# A helical minibinder against a Bacillota bifunctional nuclease family protein

Target sequence: MIPVKVREVVLDQVQNPLLLLVDIEESMVLPIGIGFWEAQAIVLKLQGHVPPRPLTHDLFKALCSHLGASVEKVIINDIRKSTFFAEIYLTNSAQQEVVVDARPSDAVALALTVGCPIYITKNVAAYTVSIKDLLEEQKKEPSGFGEPDEGGPHLH

Starting binder: MSEAERRVERIIEEAERLFREAEEVVRRLERNPRDPELLRRAQRLKVRVVMALNLLQKEAEAGGVEISEEKDEEFERLAKSIHERINRAKAQQ

The target is a bifunctional nuclease family protein from a Bacillota bacterium, possibly a single domain of it. The 93-residue binder meets it with its second and third helices and the loop between them. Helix 2 lies across target L18, P31, Y127, V129 and L134 and forms hydrogen bonds to the target backbone. The loop and helix 3 reach target K81, S82, N123 and A126.

All structures here are computed, as is every verdict on whether binding rises, falls or holds; nothing is measured. Each mutant is built on the running best, initially the starting binder, and compared with it. Substitutions always refer to the binder.

## R48L and L56R

Both positions are on helix 2, where R48 grazes target E137 and L56 grazes target S82. The pair is predicted to be severely damaging, and the mutant has no reliable bound structure. Such light contacts do not explain so large an effect.

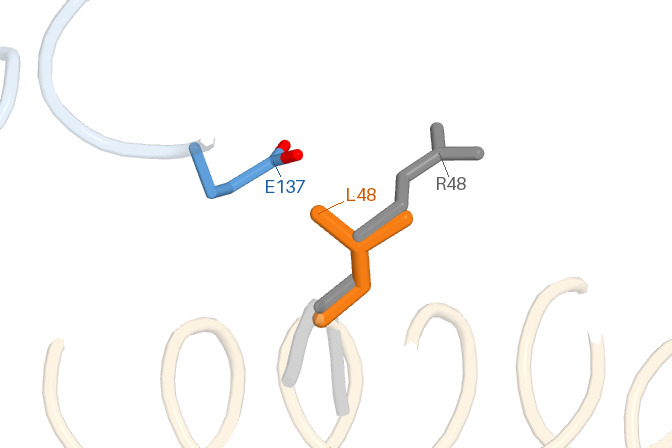
R48L near target E137, overlaid on the earlier pose, with the old side chain gray, the new one orange and target residues blue. In every panel, a dashed line is a polar contact in that particular model; only those that persist from model to model count as bonds in the text.

## K46N and R48K

On helix 2, K46 hydrogen-bonds to the backbone of target A126 and T128 and rests against target V129, while R48 brushes target E137. This mutant comes out far behind in the prediction and cannot be placed with confidence. R48K keeps its charge, so the likelier cause is asparagine being too short to make the lysine's bonds.

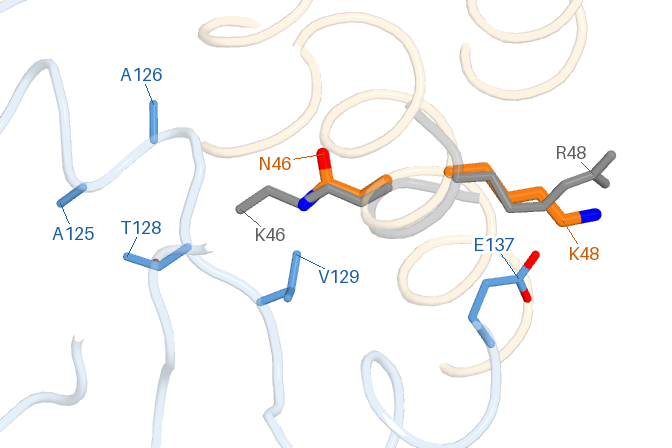
K46N and R48K overlaid on the earlier pose, with target A126, T128, V129 and E137.

## L55V and K58L

Further along helix 2, L55 lightly touches target V14 and N16. K58 lies against target N16 and hydrogen-bonds to the backbone of target I34. The mutant is inferior by the score. V55 now meets target F145, and L58 contacts target N16 and G33 but has no polar group for the hydrogen bond. That loss may matter, as may valine's poorer fit to a helix.

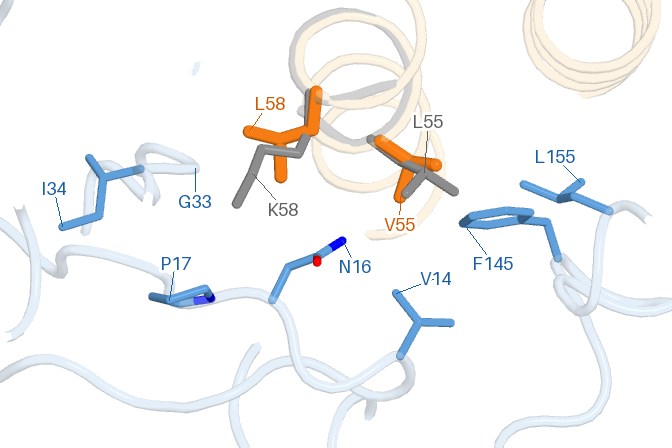
L55V and K58L with target V14, N16, G33, I34 and F145.

## V47R and D72E

V47 on helix 2 nestles among target V129, D133, L134 and E137. D72 on helix 3 hydrogen-bonds to the backbone of target K81 and S82, and to the serine itself. These substitutions are expected to hurt badly. R47 gains a salt bridge to target E137 but leaves D133 and L134, while E72 touches target K81 without any of the hydrogen bonds. Binder K46 and Q57 lose packing too. One salt bridge apparently cannot repay the close fit of two short side chains.

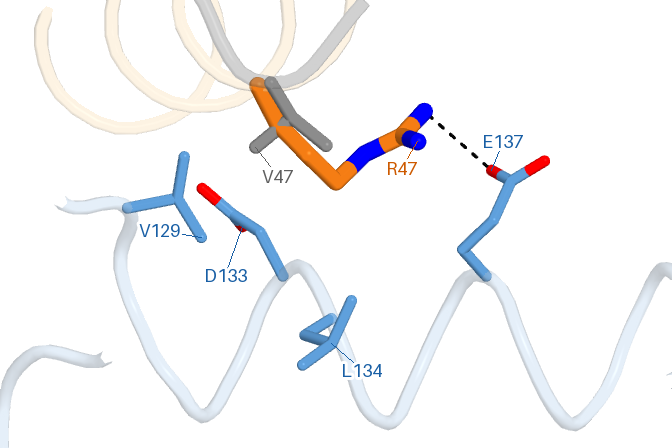
V47R with target V129, D133, L134 and E137.

## K46H and R48N

This pair replaces the lysine bonded to target A126 and T128, along with the arginine beside target E137. It is far inferior by the score, with no dependable pose. Histidine can donate a hydrogen bond but probably lacks lysine's reach, and the loss of charge at either position could contribute.

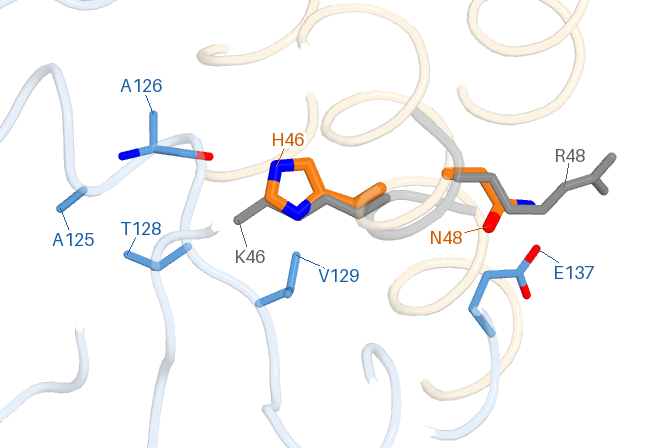
K46H and R48N overlaid on the earlier pose, with target A126, T128, V129 and E137.

## E76V and K80M

On helix 3, E76 sits near the like charge of target D78, and K80 lies against target N123 and A126. The pair is predicted to be tolerated, without a clear gain, and is not kept. V76 contacts target I79, and M80 preserves both of the lysine's contacts. Binder D72 picks up target R80 but drops a hydrogen bond to target S82. Position 80 seems not to need a positive charge.

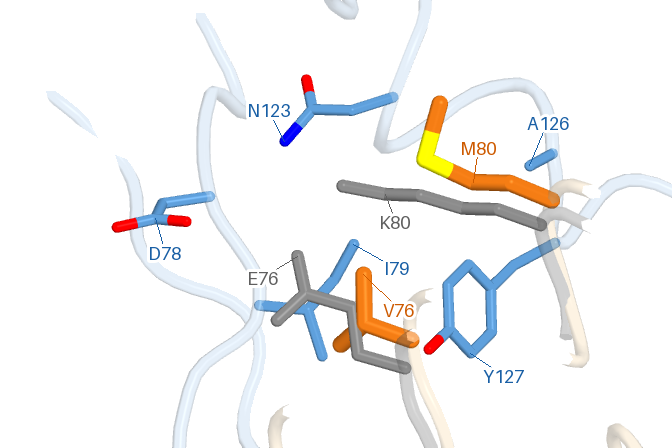
E76V and K80M with target D78, I79, N123, A126 and Y127.

## I67S and K80N

I67, in the loop, just reaches target S82, while K80 contacts target N123 and A126. The prediction puts this mutant far behind and finds no trustworthy bound arrangement. Asparagine may be too short at 80, or serine may remove hydrophobic support for the loop.

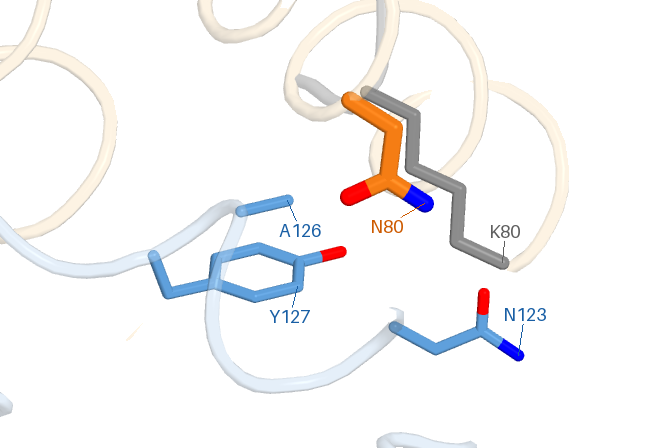
K80N overlaid on the earlier pose, with target N123, A126 and Y127.

## K46L and L55V

K46 bonds to the backbone of target A126 and T128, and L55 skims target V14 and N16. Together the substitutions are predicted to be very damaging, leaving the pose uncertain. L55V cost less when paired with K58L, which points toward K46L: a leucine side chain cannot hydrogen-bond.

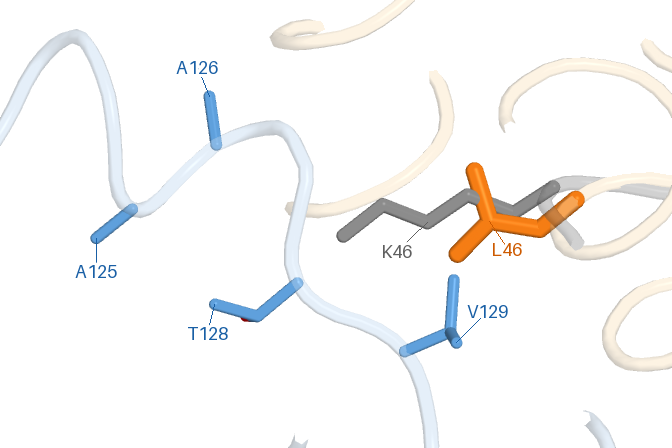
K46L with target A125, A126, T128 and V129.

## L53I and L55R

L53 on helix 2 rests on target Y127, and L55 has only its faint contact with target V14 and N16. The mutant comes out about level in the prediction, so the running best stands. I53 stays on the tyrosine, as suits a similar hydrophobe, and R55 finds no lasting partner. Binder R40 gains a salt bridge to target D133, and binder Q57 adds contacts with target S82 and F84, without evident benefit.

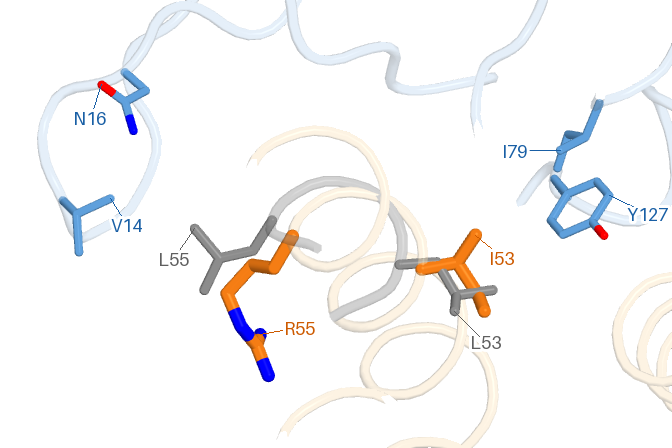
L53I and L55R with target V14, N16, I79 and Y127.

## L55Q and E59A

L55 sits at the rim near target V14 and N16, and E59, also on helix 2, has no consistent target contact. This mutant is superior by the score and becomes the running best. Q55 only brushes target Q13, and A59 has no steady partner. Binder I67 gains contact with target K81, and binder D72 trades its hydrogen bonds to target S82 for packing on target R80. The contacts do not clearly explain the gain, though glutamine suits an exposed rim and alanine favors a helix.

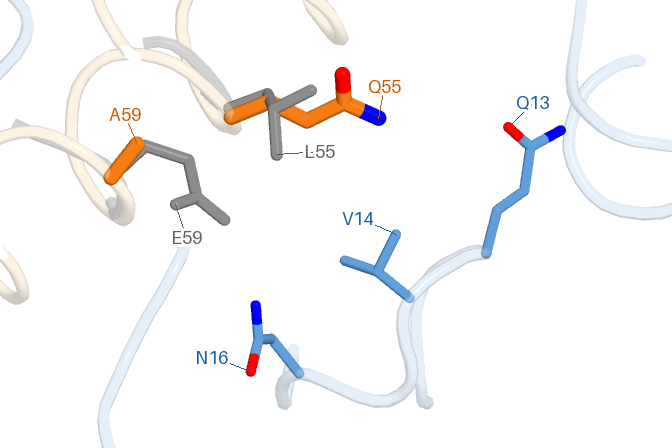
L55Q and E59A with target Q13, V14 and N16.

## R28K and K46I

R28 on helix 1 has no regular contact with the target, whereas K46 holds the backbone of target A126 and T128. The pair is expected to hurt greatly, and no credible complex emerges. Since R28K is conservative and off the interface, the loss of the lysine's hydrogen bonds is the more plausible cause.

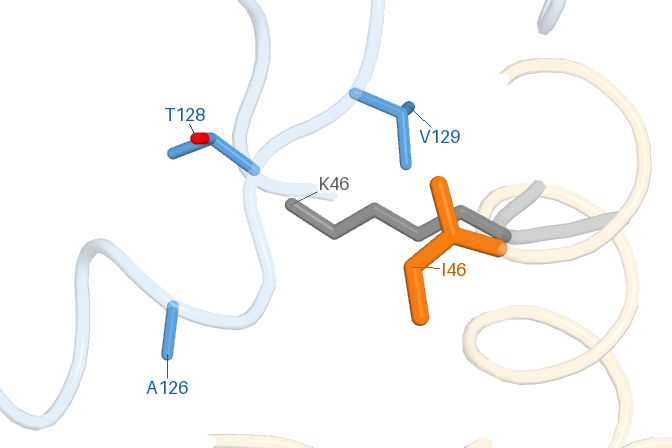
K46I overlaid on the earlier pose, with target A126, T128 and V129.

## A79M and K80Q

On helix 3, A79 touches target Y127, and K80 now both contacts and hydrogen-bonds to target N123. The substitutions are predicted to be advantageous, and both are carried forward. M79 spans target A126 and Y127, while Q80 stays against target N123 and bonds to its backbone. Binder E76 also no longer sits close to target D78. Methionine probably covers more nonpolar surface while glutamine keeps a long polar reach, but their shares cannot be separated.

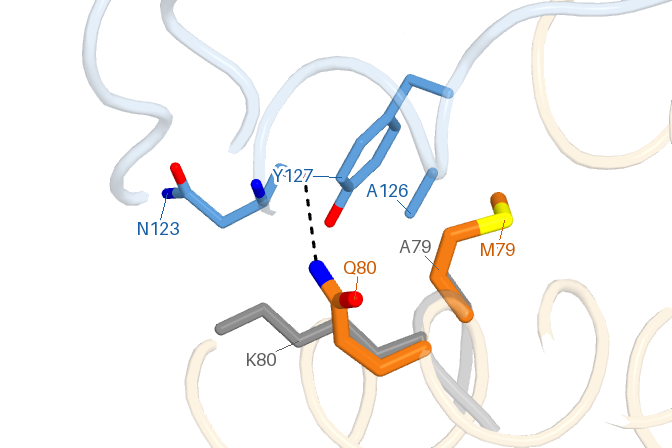
A79M and K80Q with target N123, A126 and Y127.

## V50P and I67V

V50, in the middle of helix 2, fits against target P31, Y127 and V129. I67 now leans on target K81 and forms a backbone hydrogen bond with it. The mutant falls far behind in the prediction, with no convincing placement. Proline lacks the amide hydrogen a helix needs and likely distorts this central segment, although the smaller side chain at 67 may also matter.

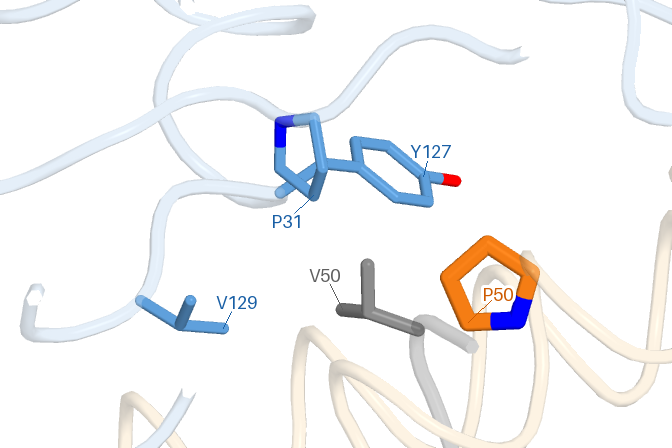
V50P with target P31, Y127 and V129.

## K46R and E66Y

K46 makes its backbone bonds to target A126 and T128, and E66 in the loop forms a salt bridge with target K81. By the score, the mutant is much inferior. R46 merely grazes target M28, T128 and V129, and Y66 grazes target K81 without the salt bridge. Binder I67 and M79 lose packing as well. Arginine's failure to make the hydrogen bonds suggests that position 46 needs lysine's shape as well as its charge.

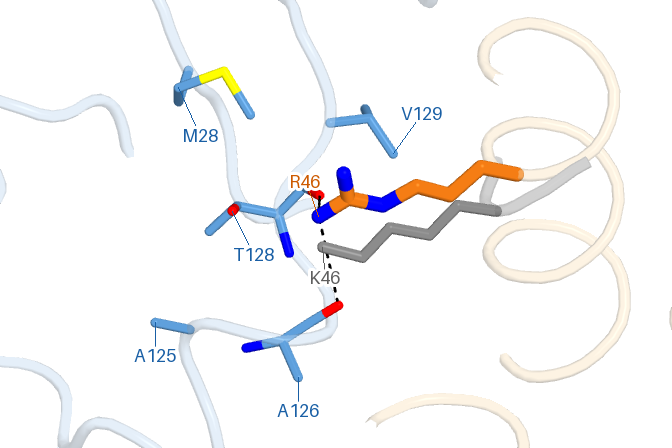
K46R with target M28, A126, T128 and V129.

## K46I and H83M

K46 and helix 3 residue H83 both meet target A126, the first by a hydrogen bond and the second by packing. Replacing them is predicted to be highly damaging, and the binder has no well-defined position. K46I fared similarly with a different partner, so little can be concluded about H83M.

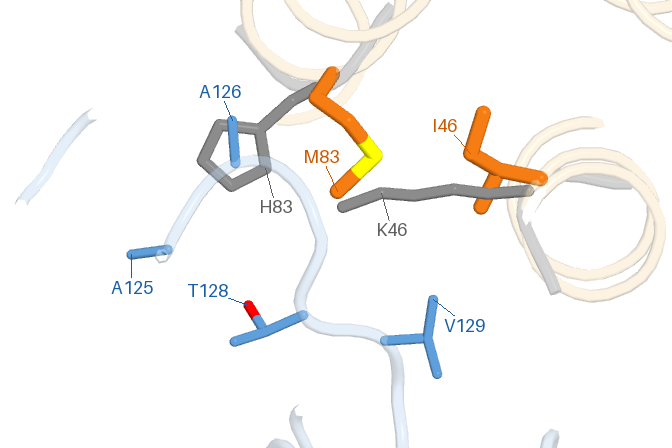
K46I and H83M with target A125, A126, T128 and V129.

## L56R and M79R

L56 is in marginal contact with target S82, and M79 covers target A126 and Y127. This pair is expected to hurt substantially. The binder shifts, with R56 finding no stable contact and R79 keeping only target Y127. Binder K46 loses its bond to target T128, V47 leaves target E137, and L53 leaves target Y127. A charge may suit the nonpolar patch at 79 poorly, but L56R also appeared in an earlier large drop and could be responsible.

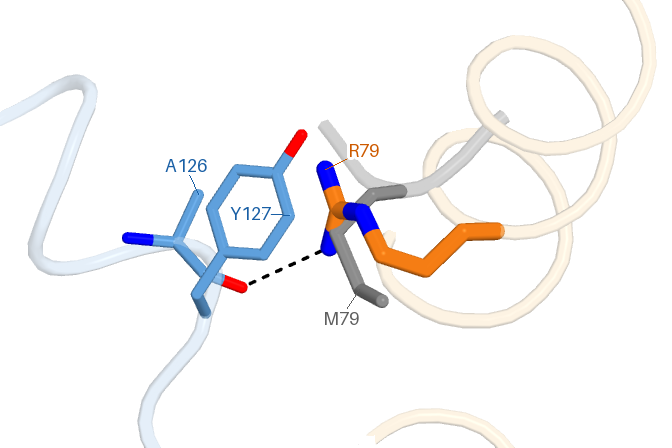
M79R with target A126 and Y127.

## K46V and L53H

K46 ties helix 2 to target A126 and T128, and L53 lies on target Y127. The mutant comes out well behind in the prediction, by a large margin. V46 barely reaches target V129. H53 keeps the tyrosine, adds target S82 and F84, and bonds to the S82 backbone, while binder D72 swaps target R80 for hydrogen bonds to target S82. These additions seem unable to offset the missing lysine, though histidine may carry its own cost.

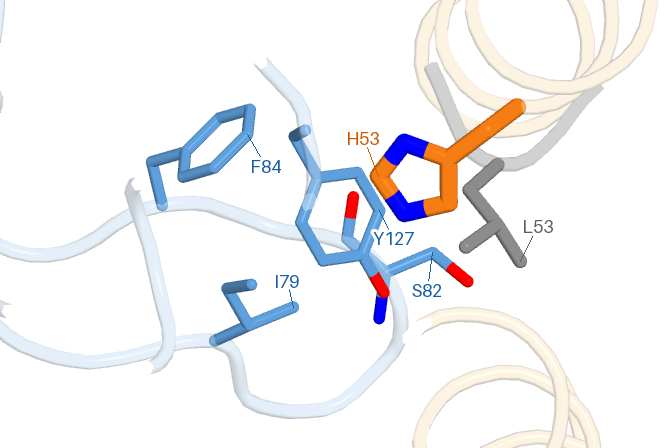
L53H with target I79, S82, F84 and Y127.

## M51L and Q57G

On helix 2, M51 contacts target L18 and L134, and Q57 lies against target S82 and T83. The pair is expected to help and joins the running best. L51 sits on target L134 and E137, and G57 only skims target K81, S82 and T83. Binder N54 gains packing on target L18 and I32, and binder Q55 on target V14. Glycine usually weakens a helix, but the smaller side chains may let this one settle closer.

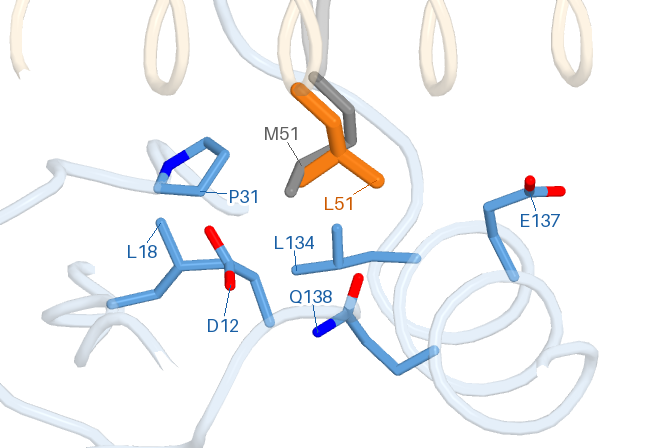
M51L with target L18, P31, L134 and E137.

## The overall best design

The best design carries M51L, L55Q, Q57G, E59A, A79M and K80Q. It is far superior to the start by the score, and its interface is predicted with confidence.

Final binder: MSEAERRVERIIEEAERLFREAEEVVRRLERNPRDPELLRRAQRLKVRVVLALNQLGKAAEAGGVEISEEKDEEFERLMQSIHERINRAKAQQ

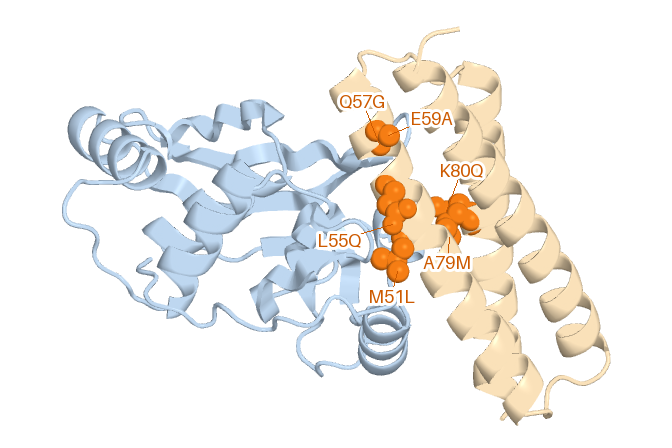
The whole final complex, with the target pale blue, the binder pale orange and side chains that differ from the start as orange spheres.

## What the predictions favor on this target

The strongest pattern is lysine at binder position 46, bonded to the backbone of target A126 and T128. Every mutant that replaces it, even with arginine, is predicted to bind far worse, although each carries a second substitution.

The center favors modestly sized hydrophobes at binder 47, 50, 51 and 53, covering target P31, Y127, V129 and L134. Beside them, binder N54 bonds to the backbone of target P31 and G33. On helix 3, the predictions favor methionine at 79 over target A126 and Y127, with a long side chain such as glutamine at 80 reaching target N123. Target K81 is met by the binder's acidic E66, E69 and D72 and by I67. At the rim, the best design has glutamine at 55 and small residues at 57 and 59, each tested only as part of a pair.

Changes to avoid, with the same caveat about pairing, are proline within helix 2, arginine at 47, 56 or 79, and smaller residues at 67. Extra contacts alone are a poor guide, especially when they come at the expense of the lysine's hydrogen bonds or the central packing.